# Designing a nanobody against tRNA 2-thiouridine synthesizing protein D

The target is tRNA 2-thiouridine synthesizing protein D from Umboniibacter.

Target sequence: MKFSLLISCAPQLSEMHHNALSFAQAVLDSGHTLESVFFWGEGTSTALKTSVSPRDEHDAATLWRDIAALGGTDLNVCIASATRRGILNKSEAKRHDLPDATVASGFNIVGLGALIEAELSADRVVRF

Starting nanobody, numbered sequentially along the chain: EVQLVESGGGLVQAGGSLRLSCAASGFTLRDIPAYWYRQAPGKEREWVAAIMVSGWTKYADSVKGRFTISRDNSKNTVYLQMNSLKPEDTAVYYCNVMRYIEGGDKEYYWGQGTQVTVSS

Co-folded model of the target and the binder:
């Protein structure tokens, strides 16, 4: 069964984000496919490169990268939501005369087309 | 410069145990997934085990219950504990890590491999 997730909640402000991580892990542990995770709105804060955690803890971006590494899952970030929140890939950073990208490794900044493709491709789309 | 050095291979009787090590230099293993692969003579390289950054582990069906992957971040080293070894486990074992690069692309690094030979 093919799943994709839509995540609009910030990892530090909502227990729903922890539920999303647990759901993703359960999808993979049950032998299902997790095709993509789409972060938008407040959920895009997950992909901020400059968020750091103490060495004995893992931030949400790291946990999502684990899921992507194990499941072959695309981690997609809405370009409009990301730009509004200062989350930029290298080309967008250059366009604004900034020295470096601010999007965390493993996350792709995409337009609405990627969400539409996920909805057409997945058997289930789950919102958090 | 990123380097991975495997060690701990050798000759062992069937039913025996070995512990492989993969020491990393030039980067830290704490923040990236690590994998073990193996390649028997005349066969394609096959995945054996994975350990995620969070500690989430996965194994190939052929080794479940016999092999354990682990990581010691203080030594920047990944291990593969191999118990109840069988002749069909004979292979060169490779350590592999994956790093994300800009734009979501992935870059893979491989060690040189360590030979494991299991005699009947």
């Amino acid at each position: 069964m093919k799943f994709s997730l839509l995540i609009s909640c910030a990892p530090q402000l909502s227990e729903m984000h922890h539920n999303a991580l647990s759901f993703a892990q359960a999808v993979l542990d049950s032998g299902h496919t997790l095709e993509s995770v789409f972060f938008w709105g407040e959920g895009t804060s997950t992909a901020l490169k400059t968020s750091v955690s103490p060495r004995d803890e893992h931030d949400a971006a790291t946990l999502w990268r684990d899921i992507a590494a194990l499941g072959g899952t695309d981690l997609n970030v809405c370009i409009a939501s990301a730009t509004r929140r200062g989350i930029l890939n290298k080309s967008e950073a250059k366009r604004h005369d900034l020295p470096d990208a601010t999007v965390a490794s493993g996350f792709n900044i995409v337009g609405l087309g990627a969400l539409i493709e996920a909805e057409l491709s997945a058997d289930r789309v789950v919102r958090f | 410069e990123v380097q991975l050095v495997e060690s701990g291979g050798g000759l062992v009787q069937a039913g025996g145990s070995l512990r492989l090590s993969c020491a990393a230099s030039g980067f830290t293993l704490r923040d990236i997934p690590a994998y073990w692969y193996r390649q028997a003579p005349g066969k394609e390289r096959e995945w054996v085990a994975a350990i995620m950054v969070s500690g989430w582990t996965k194994y190939a069906d052929s080794v479940k219950g016999r092999f354990t992957i682990s990581r010691d971040n203080s030594k920047n080293t990944v291990y593969l504990q191999m118990n109840s070894l069988k002749p069909e486990d004979t292979a060169v074992y490779y350590c592999n890590v994956m790093r994300y690069i800009e734009g979501g692309d992935k870059e893979y690094y491989w060690g040189q491999g360590t030979q494991v030979t299991v005699s009947s």

Every structure and binding effect here is a computed prediction; nothing has been measured.

1. Y35L+W56I+G103L appears to impair predicted binding severely, and the model finds no convincing placement for the binder. In the starting design, the binder's Y35 and G103 only graze the target, whereas W56 in CDR2 lies across the target's helical Q25, L28, D29, I67 and L70 and hydrogen-bonds to D29. Isoleucine has neither the broad ring nor its NH donor, so W56I is the natural suspect, though this variant cannot separate the three substitutions. The starting design remains the incumbent.

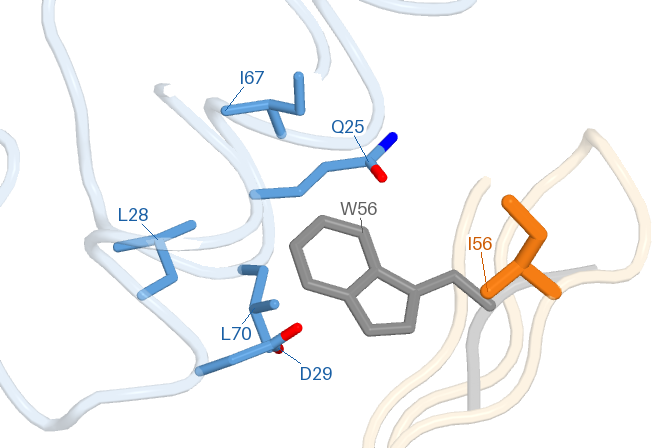
W56I near the target's Q25, L28, D29, I67 and L70, with the old side chain in gray, the new one in orange and target residues in blue. These views use one predicted model apiece and draw its polar contacts as dashes; a bond that most other predictions lack is treated as absent in the text.

2. Due to M52A, the modelled interaction is reinforced. Methionine at this CDR2 position rests against the target's D66. Alanine keeps that contact and also meets L70, as the binder's A50 now does, while the binder's M98 loses touch with the target's A69. A smaller side chain plausibly lets CDR2 settle closer to the helix. This variant becomes the incumbent.

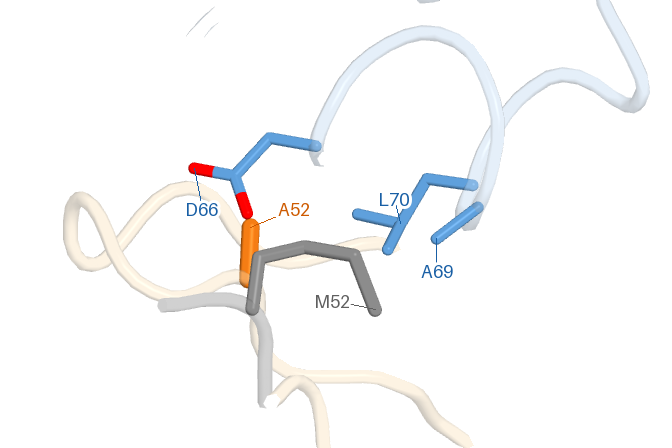
M52A with the target's D66, A69 and L70.

3. With P33Q, the binder's predicted hold on the target loosens. Proline in CDR1 sits against the target's A69; glutamine keeps that contact, reaches L70 and hydrogen-bonds to D66. The added contacts do not explain the decline, although burying a long polar side chain beside a nonpolar patch may cost more than it returns. P33 stays.

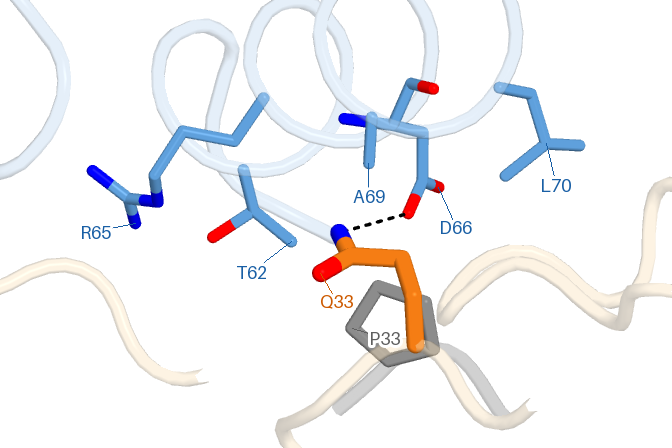
P33Q with the target's T62, R65, D66, A69 and L70.

4. The short version for S54Y: likely no change in predicted binding. This CDR2 serine hydrogen-bonds to the target's D66 through both its backbone and its side chain. Tyrosine keeps only the backbone link, but leans on the target's H58, T62 and L63 and bonds to the backbone of D59. The new surface seems to offset the lost bond and no more, so the incumbent keeps its serine.

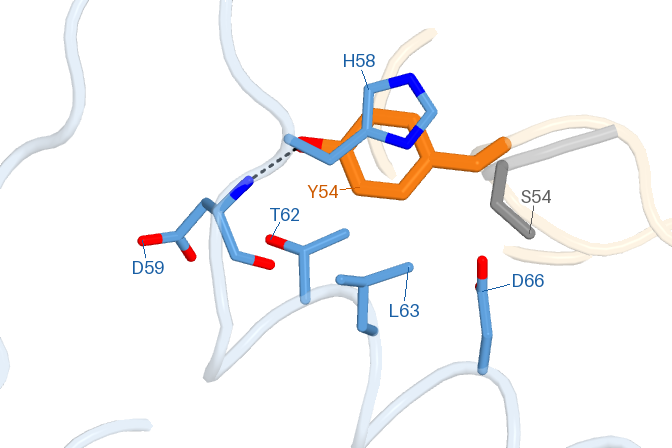
S54Y with the target's H58, D59, T62, L63 and D66.

5. Basically, V53N pushes predicted binding sharply downward. The CDR2 valine nestles against the target's H58, T62 and D66, with its backbone bonded to D66. Asparagine preserves that bond and the T62 contact, but trades the other close contacts for a hydrogen bond to H58. The spot probably suits a compact hydrophobic group better than an amide that must shed water to enter. V53 is retained.

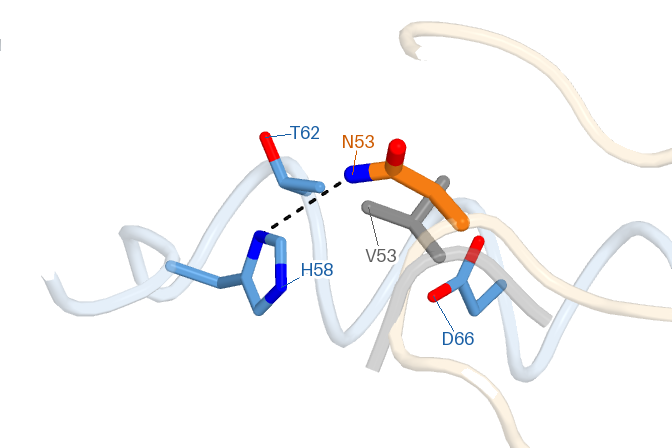
V53N with the target's H58, T62 and D66.

6. A52M+V53T+Y100M appears to weaken predicted binding greatly, leaving no reliable model of the complex. The variant undoes the helpful alanine at binder position 52, puts a hydroxyl into the valine site beside the target's T62, and removes the CDR3 ring that covers the target's R65, S105 and G106. Any of these could hurt, and their shares are unknown. The incumbent stands.

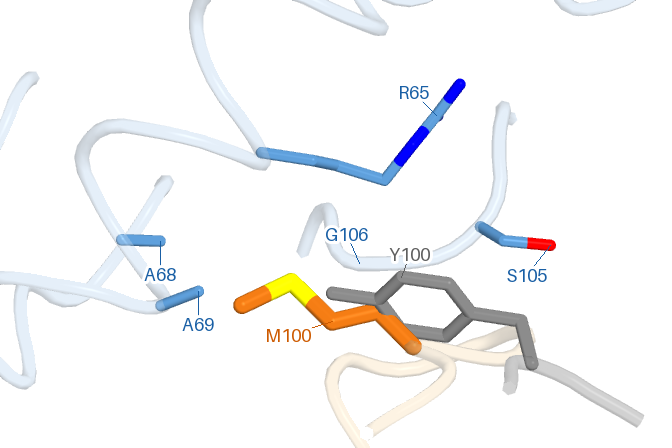
Y100M with the target's R65, A68, A69, S105 and G106.

7. Due to I32F, the computed interaction is strengthened. Neither isoleucine nor phenylalanine at this CDR1 position touches the target consistently. The changes show up in CDR3, where M98 regains the target's A69 and Y100 forms a hydrogen bond to that residue's backbone. The larger ring may act indirectly, by supporting the neighboring loop. I32F joins M52A in the new incumbent.

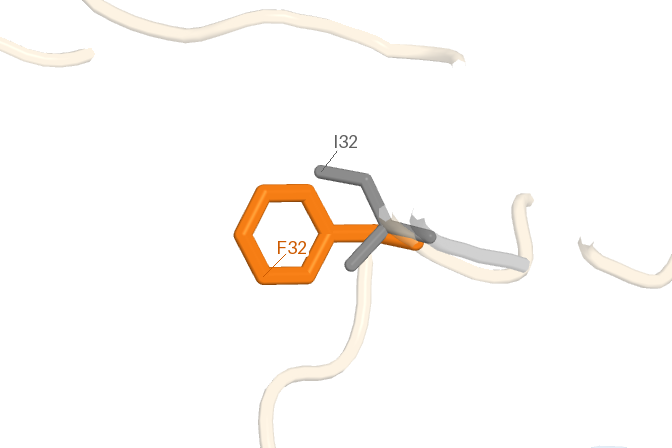
I32F, with no target residue close enough to be drawn.

8. With K58R, the binder's modelled grip is essentially unchanged. The CDR2 lysine hydrogen-bonds to the backbone of the target's L28 and lies against L70. Arginine, with its broader set of donors, bonds to the backbones of both leucines and rests against both. Either long, basic side chain seems to serve, and the extra contacts bring no clear benefit. The incumbent keeps lysine.

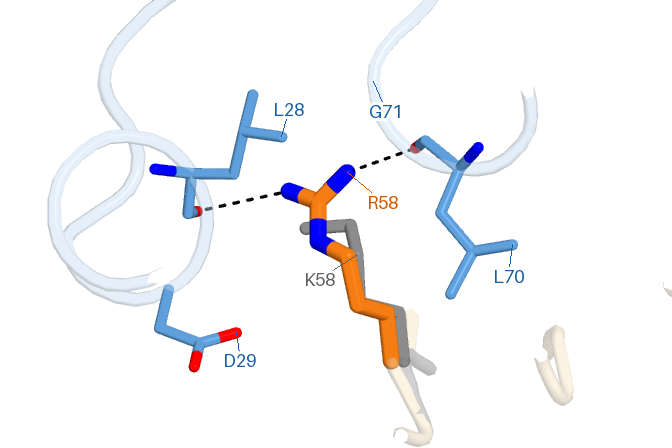
K58R with the target's L28, D29, L70 and G71.

9. The short version for R30D+Y100E+G103Y: likely much worse binding in the model. The binder's R30 in CDR1 sits near the like charge of the target's R55, but also bonds to its backbone; aspartate makes no lasting contact. In CDR3, glutamate only skims the target's R65, S105 and G106, which Y100 had covered, and the bond to A69 goes. Tyrosine at 103 meets the target's K90 but gives up glycine's backbone bond to G106. Acids placed near arginines evidently do not make up for these combined losses, and all three substitutions are dropped.

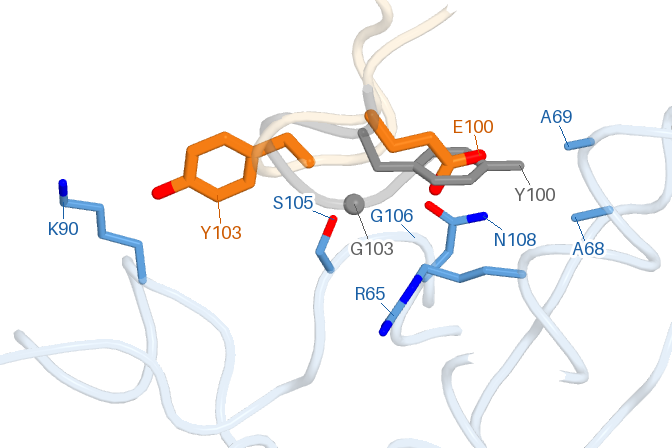
Y100E and G103Y with the target's R65, A68, A69, K90, S105, G106 and N108.

10. Basically, G103M moves predicted binding downward. The CDR3 glycine makes a backbone-to-backbone hydrogen bond with the target's G106. Methionine loses it and merely brushes the target's K90, while the binder's Y100 lets go of the A69 backbone. Glycine may permit a loop shape or a close approach that a bulky residue cannot, so it stays.

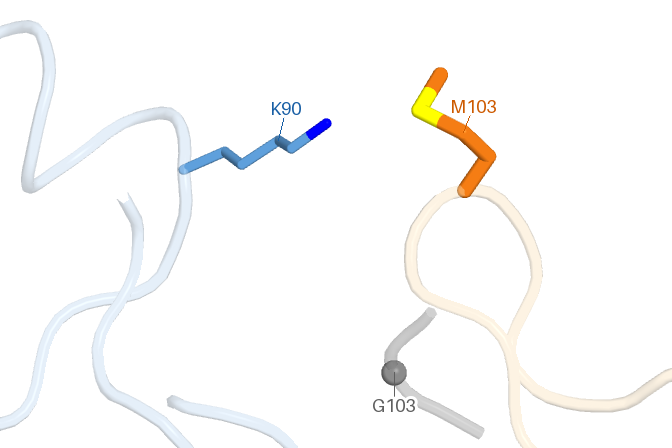
G103M with the target's K90, the old binder laid onto the new pose.

11. R30E+K58N+G103M appears to damage predicted binding badly, and no trustworthy bound arrangement emerges. Besides the unfavorable methionine, the variant removes the binder's arginine that bonds to the target's R55 backbone and shortens the lysine that reaches L28 and L70. The drop exceeds that of G103M alone, suggesting that one or both of the other substitutions add harm. None is carried forward.

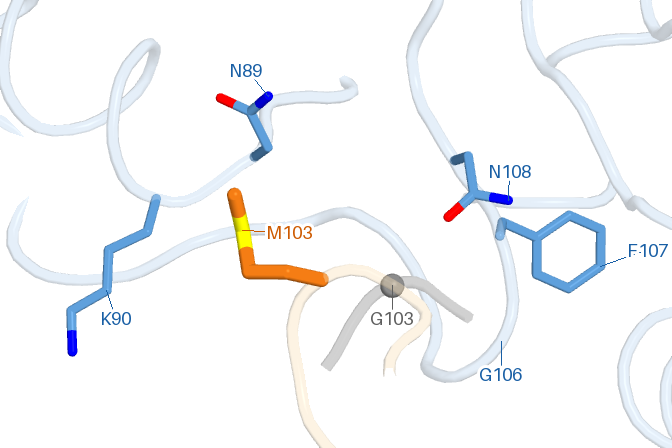
G103M with the target's N89, K90, G106, F107 and N108.

12. Due to G104L, the predicted interaction shifts in detail but its strength is largely undisturbed. This CDR3 glycine bonds through its backbone to the target's N108. Leucine instead lies along G106, F107 and N108, where a target loop enters a strand, and the binder's Y100 loses its bond to A69. Added surface and lost bonds seem to balance, so there is more room for bulk here than at position 103. The incumbent is unchanged.

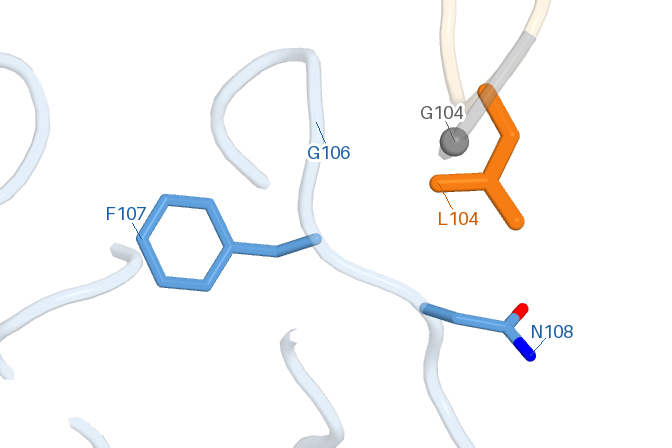
G104L with the target's G106, F107 and N108.

13. With V53A+S54T+Y100A, the predicted hold loosens drastically, and the model cannot place the binder with any certainty. The alanines trim the valine that meets the target's T62 and remove the ring over R65, S105 and G106. Threonine keeps a hydroxyl but adds a branch where serine bonds to the target's D66. Lost hydrophobic surface is a plausible cause, though no single substitution can be blamed. The variant is set aside.

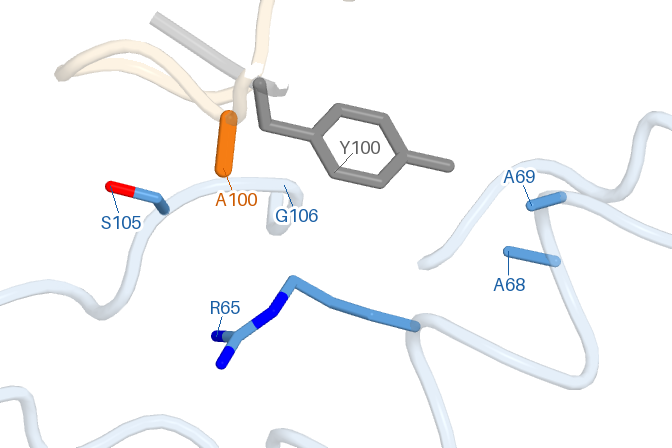
Y100A with the target's R65, A68, A69, S105 and G106.

14. The short version for P33A+K58R+G104L: likely better binding, as modelled. Alanine only lightly touches the target's A69 and L70, where proline pressed on A69. Arginine again engages L28 and L70, and leucine covers G106 and N108 in place of glycine's backbone bond. The binder's S54, W56 and Y100 gain contact with the target's H58, D66 and A68, respectively, although Y100 loses its bond to A69. K58R and G104L were each neutral alone and P33A is untested alone, so the gain could come from alanine or from the combination. All three enter the incumbent.

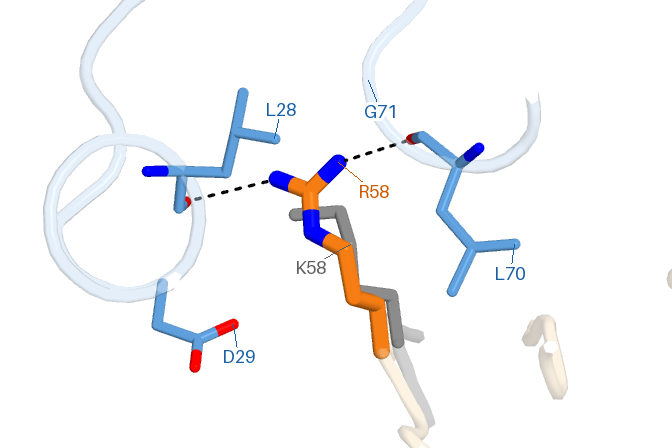
K58R with the target's L28, D29, L70 and G71.

15. Basically, R58P drives predicted binding steeply downward. Proline still touches the target's L70, but cannot donate arginine's hydrogen bonds to the L28 and L70 backbones, and it may distort CDR2. The binder's A50 loses the target's L70 and W56 loses D66. New contacts from the binder's Y35 to L70 and Y100 to A69 fail to compensate, and R58 stays.

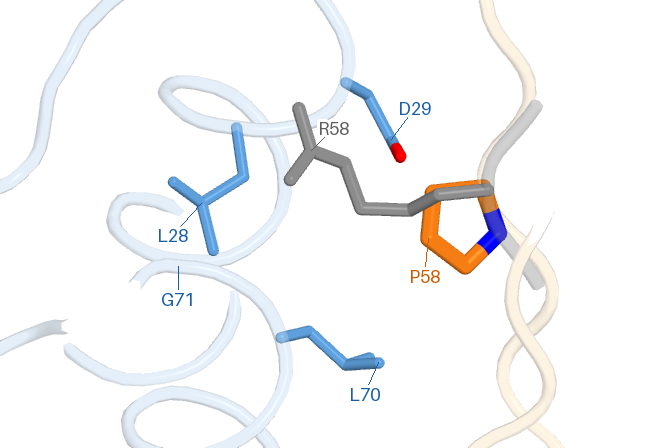
R58P with the target's L28, D29, L70 and G71.

The best design overall is variant 14, carrying I32F+P33A+M52A+K58R+G104L. It is predicted to bind far better than the starting nanobody, with a confidently modelled interface.

Final sequence: EVQLVESGGGLVQAGGSLRLSCAASGFTLRDFAAYWYRQAPGKEREWVAAIAVSGWTRYADSVKGRFTISRDNSKNTVYLQMNSLKPEDTAVYYCNVMRYIEGLDKEYYWGQGTQVTVSS

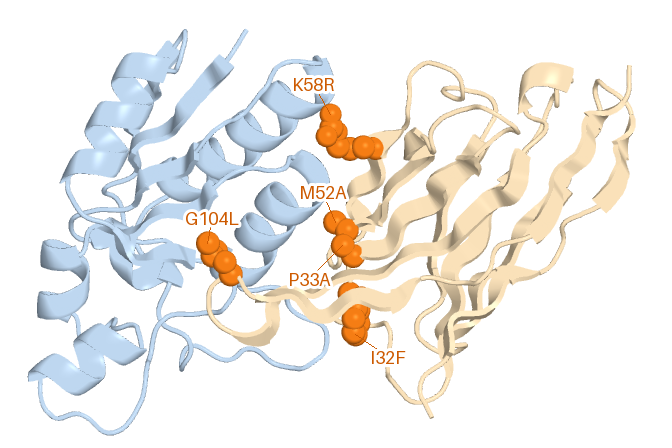
The whole final complex, with the target in pale blue, the binder in pale orange and the side chains that differ from the start as orange spheres.

The predictions favor a binder that fits closely against the target's helix from T62 to L70, mainly through CDR2. That means a small residue at binder position 52, a compact hydrophobic one at 53, and hydrogen bonds to the target's D66 from positions 53 and 54, with serine or tyrosine acceptable at 54. W56 spreads a broad ring from Q25, L28 and D29 to I67 and L70 on the target, while position 58 suits lysine or arginine, which can reach the target's backbone carbonyls.

In CDR3, the predictions favor Y100 over the target's R65, A68, S105 and G106, and glycine at 103 for its backbone bond to G106; position 104 tolerates leucine. Every variant replacing W56 or Y100 fares far worse, though always with other substitutions present. In CDR1, phenylalanine at 32 seems to help indirectly, and 33 does well as a compact residue. The choices to avoid are methionine at 52, glutamine at 33, asparagine at 53, proline at 58 and bulk at 103, even when they offer a new contact.